# Side-chain replacements in a minibinder against a Lactobacillus DNA-packaging protein

The target is a DNA-packaging protein from Lactobacillus.

Target sequence: MSIKSLLTTVEPEDLQDVKNFCKVDGDLEDQEITGMMLSARRDIIGQVGDRIDDFFDDNWNFKYAVWLKTYHSYNNRDTSSNAMTFEIQDTYNSTINAMKDDYRYRVWLEDKENDHDDGERNEN

Starting binder sequence: SPVTLDEKEIEEARKLFLKGLSMFKNGVSPEEILEVMKSEPIYKKVAEVVKTNPDLSPYFDIDFENPSPAELQFILVAFVFVISEMEWLLEAAQ

A model of the two together, with the target as the first chain:
Amino acid sequence: MSIKSLLTTVEPEDLQDVKNFCKVDGDLEDQEITGMMLSARRDIIGQVGDRIDDFFDDNWNFKYAVWLKTYHSYNNRDTSSNAMTFEIQDTYNSTINAMKDDYRYRVWLEDKENDHDDGERNEN
Amino acid sequence: SPVTLDEKEIEEARKLFLKGLSMFKNGVSPEEILEVMKSEPIYKKVAEVVKTNPDLSPYFDIDFENPSPAELQFILVAFVFVISEMEWLLEAAQ
């Protein structure tokens, strides 16, 4: 799935996964939960990077980060208290940092492959 | 017959989770963190909760006995959702 699609569309299966974790029955909150998931995706992708269009495909760190952030947003949407959920925020941040490390390596590989390919063609 | 945690076990799981997360943030290797976490009795019970809870088991297909170093992050996330699920059940029972 492209980054553009990830920022605009939540697949029904992904929505259902989040609804299960949030203990949501029925469809009354689907639009609101979708909005929270898209907001989480935008935050994660904005922090990690968007140069590699398929970086988030089949990426469990991305999936779990979206779940953690959406779960936090859903449970704190109507409360007057800042939830004692610093552990959720810390886990979310550590998950993003793992993706940043992987992303930085993937970008380095792309840049090295481009330089390597240019050099090989010049050898002939 | 899902396995559940009582209030004391939830607190034990929280303490172990916080220890593992703190070690991770301080740059301790995933292998060492996993050995520390696996050494605690509550770790196995959290694994049993994941395996027996139908809302968790499809999403955390992790070999808790022999996790790879890359799976440490997934185990930390699993602890978050186990603790949250057990707290929710505890509140609902009261």

All structures and binding outcomes described here come from computation, not from measurement.

1. The replacement p.Phe24Lys is predicted to leave binding essentially unchanged relative to the template, the best design so far and at this point the starting sequence. Phe24, in binder helix 1, rests against target Ser94, whereas lysine only grazes it, and binder Val77 loses contact with target Leu68. The ring seems to contribute little, and the template stays as it is.

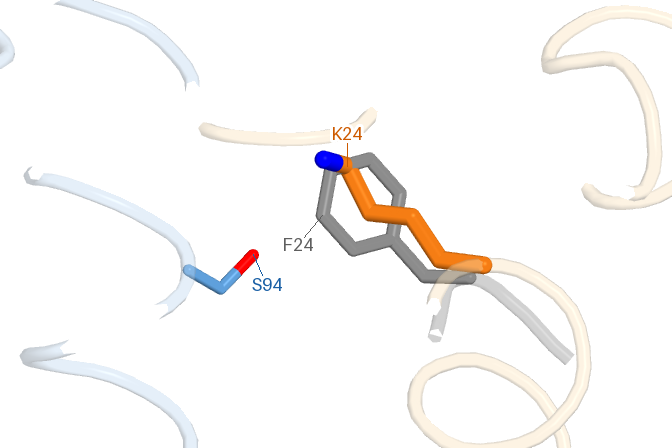
The p.Phe24Lys site, with the old side chain in gray, the new one in orange and target Ser94 in blue. In every panel, a dashed line is a polar contact in that particular model; the text counts only contacts that most of the models share.

2. In a binder loop, p.Phe60Met is predicted to diminish binding. Phe60 lies against target Phe21 and Tyr64, while the methionine variant cannot be placed reliably. A flexible chain, although nonpolar, may substitute poorly for a flat ring among aromatic neighbors. Phe60 is retained.

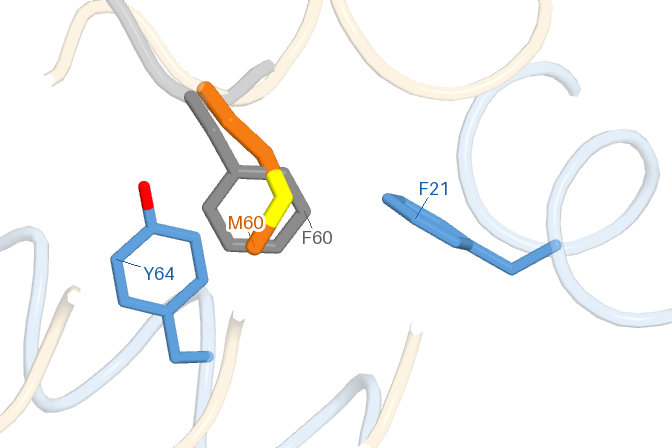
The p.Phe60Met variant laid onto the template's pose, with target Phe21 and Tyr64.

3. Predicted binding diminishes sharply with p.Val80Tyr, in binder helix 4. Valine fits against target Leu68, Ile88 and Thr91, but tyrosine yields no dependable model of the complex. The space is probably too tight for a phenol ring, and the template keeps valine.

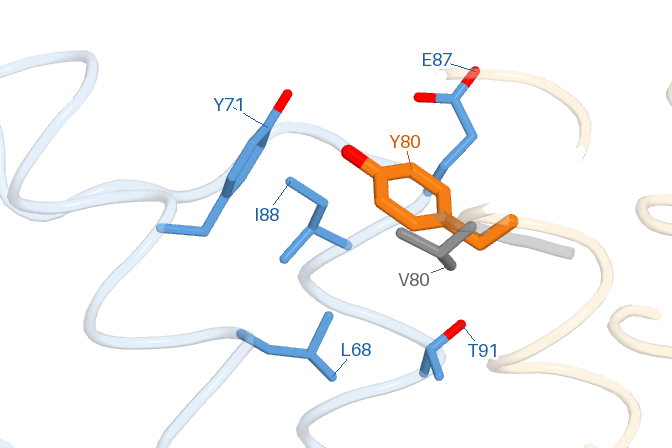
The p.Val80Tyr site with target Leu68, Tyr71, Glu87, Ile88 and Thr91.

4. Also in helix 4, p.Glu85Asp is predicted to diminish binding greatly and is set aside. Glu85 forms a salt bridge with target Lys23; with aspartate, the binder's placement becomes uncertain. The charge is preserved on a chain one methylene shorter, so lost reach or aspartate's lower helix propensity may be responsible.

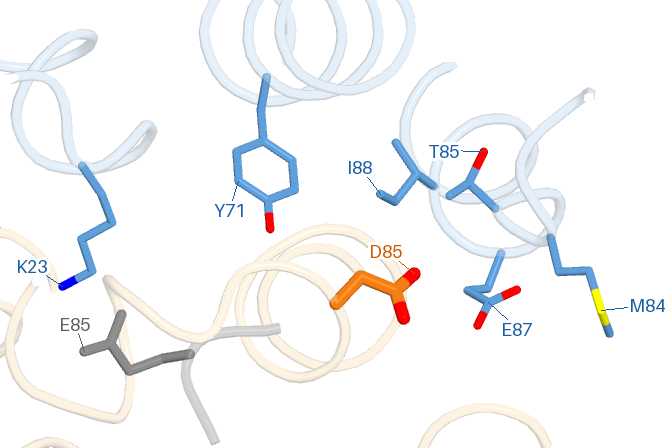
The p.Glu85Asp variant overlaid on the template's pose, with target Lys23, Tyr71, Met84, Thr85, Glu87 and Ile88.

5. With p.Lys25Asn in helix 1, predicted binding holds steady. Lysine pairs with the charge of target Asp90, which asparagine scarcely reaches, and binder Val80 trades target Thr91 for Met84. This salt bridge appears dispensable, perhaps because water competes for both charges. The template is unchanged.

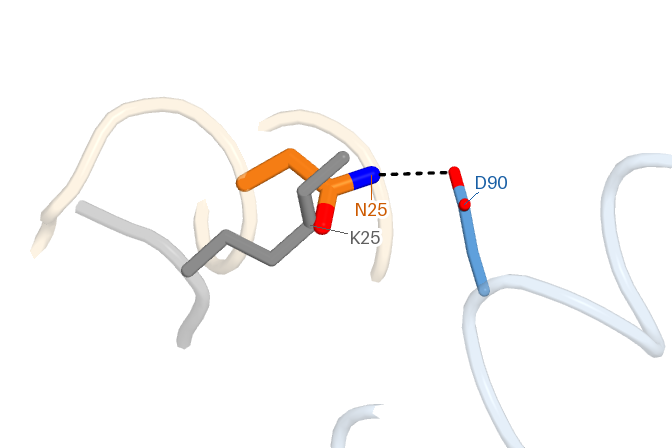
The p.Lys25Asn site beside target Asp90.

6. The loop replacement p.Phe60Tyr is predicted to diminish binding severely and is not adopted. Phenylalanine's packing against target Phe21 and Tyr64 gives way to an unresolved arrangement. Tyrosine adds only a hydroxyl, which suggests that the site lacks either room or a hydrogen-bond partner for it.

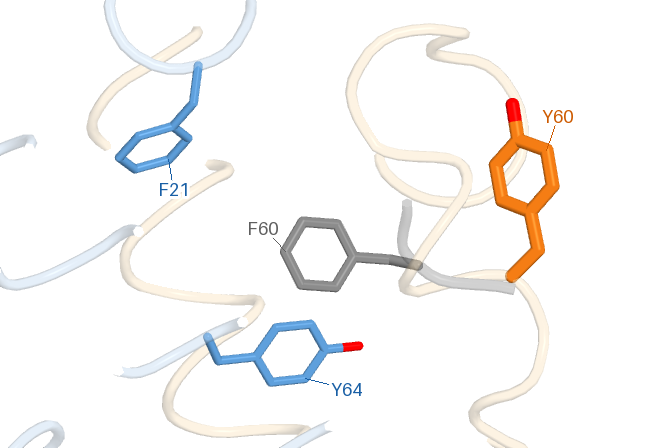
The p.Phe60Tyr site with target Phe21 and Tyr64.

7. At the same position, p.Phe60Lys greatly diminishes predicted binding. The variant has no trustworthy pose, but exchanging a ring for a charge beside target Phe21 and Tyr64 plausibly sacrifices packing and adds a desolvation cost. Phe60 stays.

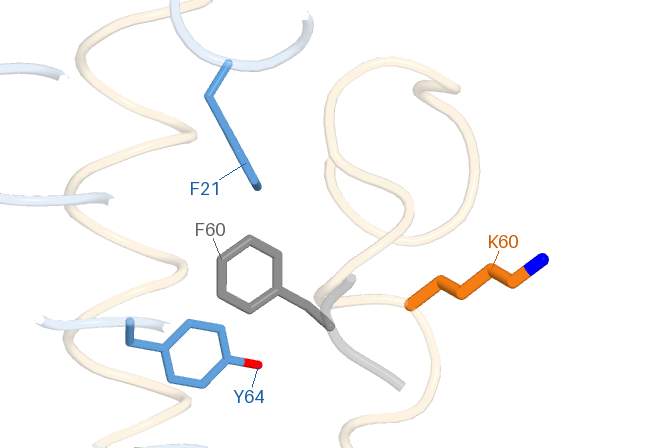
The p.Phe60Lys variant superimposed on the template's pose, with target Phe21 and Tyr64.

8. Binding is predicted to diminish steeply with p.Leu21Tyr, in helix 1. Leucine sits against target Asp90, whereas the tyrosine variant finds no well-defined position. The larger, stiffer side chain may crowd the facing target helix. Leucine is kept.

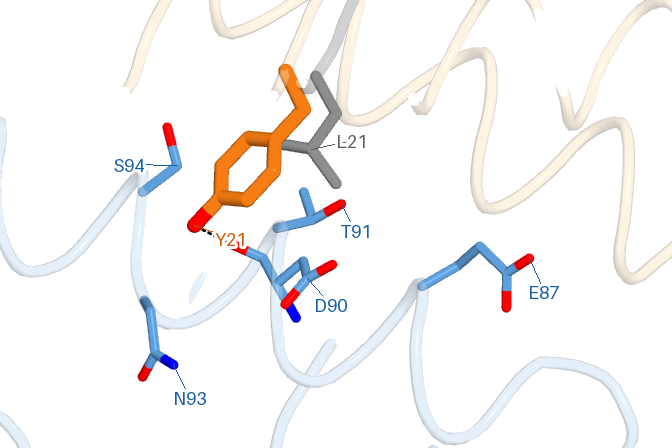
The p.Leu21Tyr site with target Glu87, Asp90, Thr91, Asn93 and Ser94.

9. In helix 4, p.Ser84Ile is predicted to boost binding greatly. Serine both touches and hydrogen-bonds to target Tyr71; isoleucine keeps only the packing. Elsewhere, binder Tyr59 loses its hydrogen bond to target Asn20, and binder Val77 and Phe81 lose contact with target Leu68 and Tyr71, respectively. A gain despite these losses suggests that the Tyr71 ring is better served by a nonpolar neighbor than by a small polar one. This variant becomes the template.

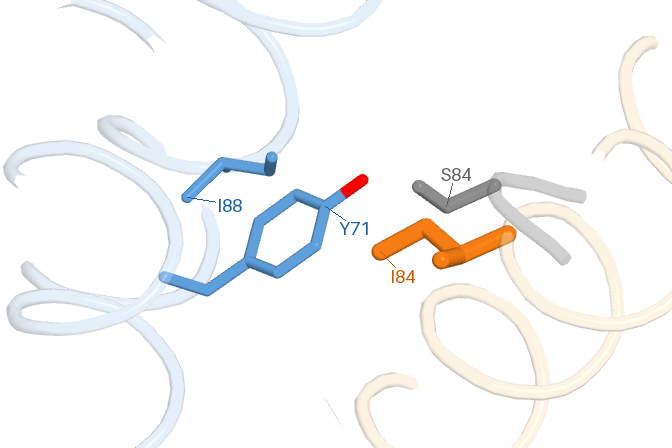
The p.Ser84Ile site with target Tyr71 and Ile88.

10. On the new template, p.Phe74Arg in helix 4 strongly diminishes predicted binding and is dropped. Phenylalanine lies against target Trp60 and Tyr64. Arginine still leans on Trp60 but meets Tyr64 through a hydrogen bond, which apparently cannot repay the lost ring packing and the cost of a charge on this aromatic surface.

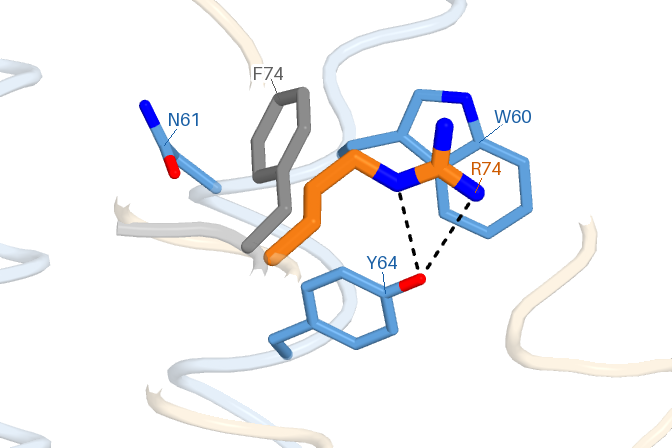
The p.Phe74Arg site with target Trp60, Asn61 and Tyr64.

11. In the binder loop, p.Tyr59Phe is predicted to diminish binding. Both rings contact target Asp17, Phe21 and Trp67, and the backbone hydrogen bond to target Tyr64 persists, but the side-chain hydrogen bond to Asp17 disappears. That bond seems to outweigh a new ring contact with target Trp60 and a salt bridge gained between binder Arg14 and target Glu87. Tyr59 remains.

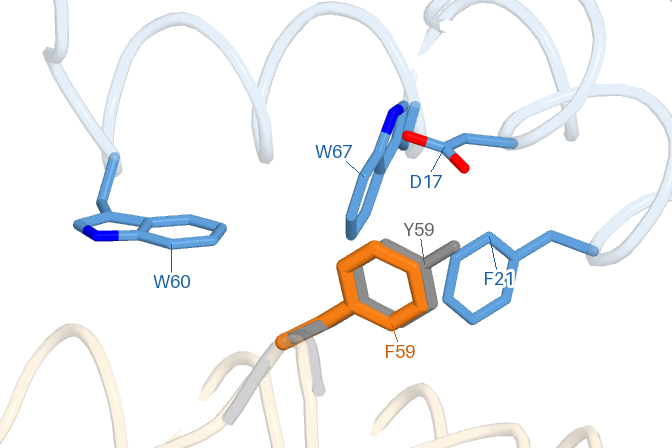
The p.Tyr59Phe site with target Asp17, Phe21, Trp60 and Trp67.

12. Combined with the template's Ile84, p.Phe60Tyr is again predicted to diminish binding severely. Here Phe60 touches target Tyr64, and the tyrosine variant has no reliable placement. The improvement in helix 4 does not appear to make the hydroxyl tolerable, and the template stands.

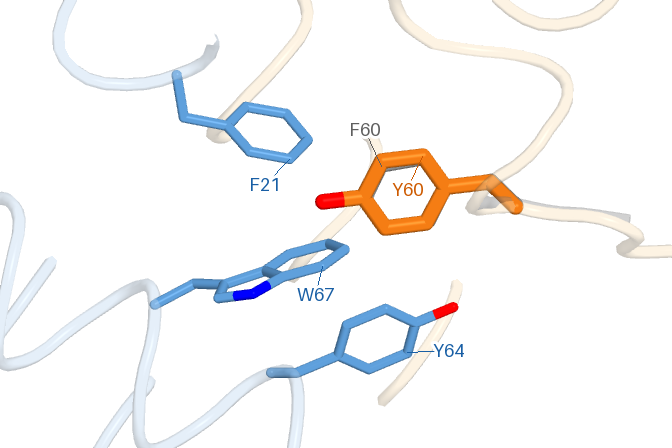
The p.Phe60Tyr variant laid onto the template's pose, with target Phe21, Tyr64 and Trp67.

13. The replacement p.Phe60Asp sharply diminishes predicted binding and is discarded. It removes the ring that meets target Tyr64 and leaves the modelled complex uncertain. A short, charged side chain is presumably ill suited to this nonpolar site, consistent with the milder penalty for methionine.

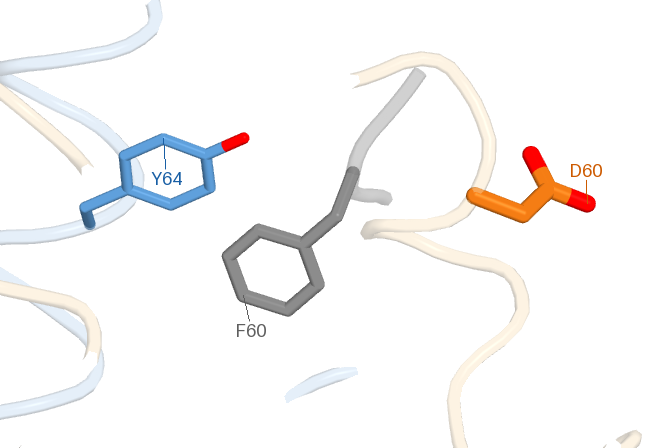
The p.Phe60Asp variant overlaid on the template's pose, with target Tyr64.

14. Little change in binding is predicted for p.Ile84Leu, in helix 4. Either isomer rests against target Tyr71, so nonpolar bulk seems to matter more than where the chain branches. Isoleucine is carried forward.

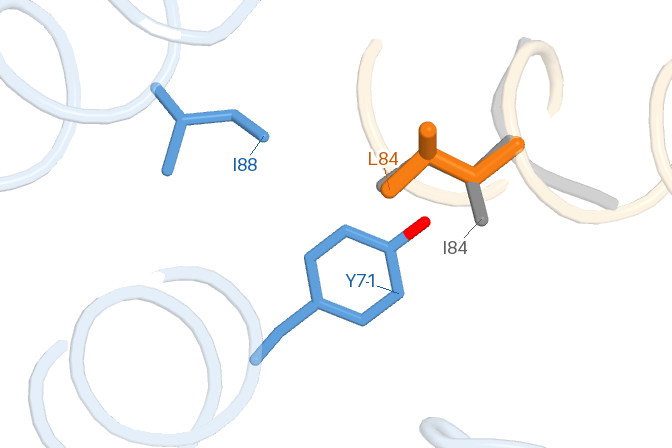
The p.Ile84Leu site with target Tyr71 and Ile88.

15. In helix 1, p.Phe17Leu is predicted to boost binding. Leucine contacts target Glu87 as phenylalanine does, while binder Arg14 gains a salt bridge to Glu87 and binder Leu21 reaches target Thr91. The smaller side chain may let the helix settle more snugly, although trial 11 shows that the Arg14 bridge does not guarantee a gain. Leu17 joins the template.

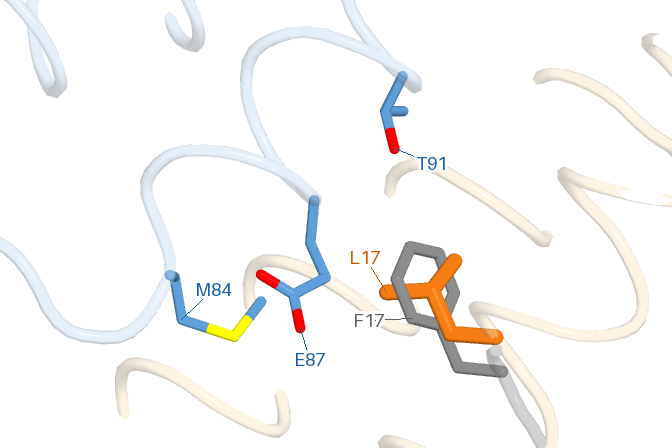
The p.Phe17Leu site with target Met84, Glu87 and Thr91.

16. Predicted binding is about the same after p.Trp88Asp, in helix 4. Tryptophan lies along target Lys23, whereas aspartate makes no lasting contact with the target. The indole therefore seems to add little despite its size, and the template is left unchanged.

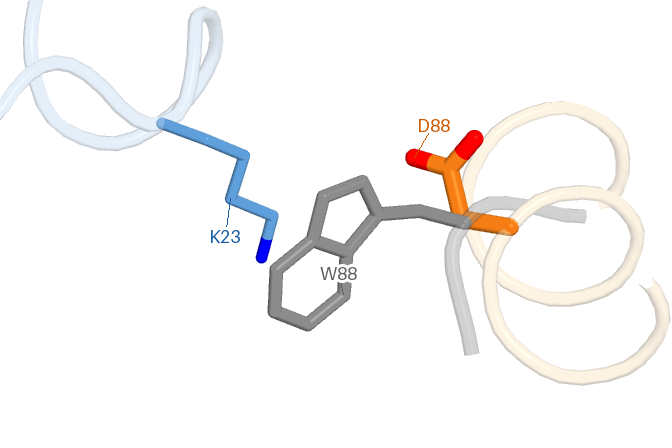
The p.Trp88Asp site beside target Lys23.

The best design overall carries p.Phe17Leu + p.Ser84Ile. Its interface is modelled with confidence, and it is predicted to bind far better than the starting design.

Final binder sequence: SPVTLDEKEIEEARKLLLKGLSMFKNGVSPEEILEVMKSEPIYKKVAEVVKTNPDLSPYFDIDFENPSPAELQFILVAFVFVIIEMEWLLEAAQ

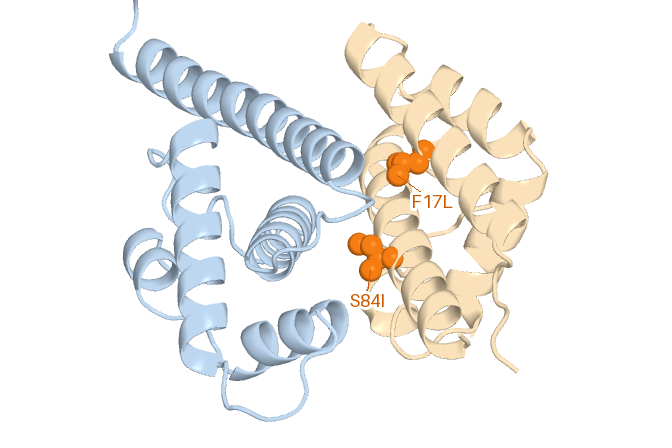
The whole final complex, with the target in pale blue, the binder in pale orange and the side chains of p.Phe17Leu + p.Ser84Ile as orange spheres.

The predictions favor a binder whose loop and helix 4 cover the target's aromatic and aliphatic surface with closely fitted nonpolar side chains. That means phenylalanine at binder position 60 against target Phe21 and Tyr64, phenylalanine at 74 against Trp60 and Tyr64, compact valine at 80 against Leu68, and isoleucine or leucine at 84 against Tyr71. In binder helix 1, leucine is preferred to the aromatic alternatives tried at 17 and 21.

The polar contacts that appear worth preserving join binder Tyr59 to target Asp17 and binder Glu85 to target Lys23, whereas binder positions 24, 25 and 88 each tolerate the polar replacement tried. In the binder, the predictions argue against charge at 60 or 74, methionine at 60, tyrosine at 21, 60 or 80, serine at 84, removal of the hydroxyl at 59, and a shortened acid at 85.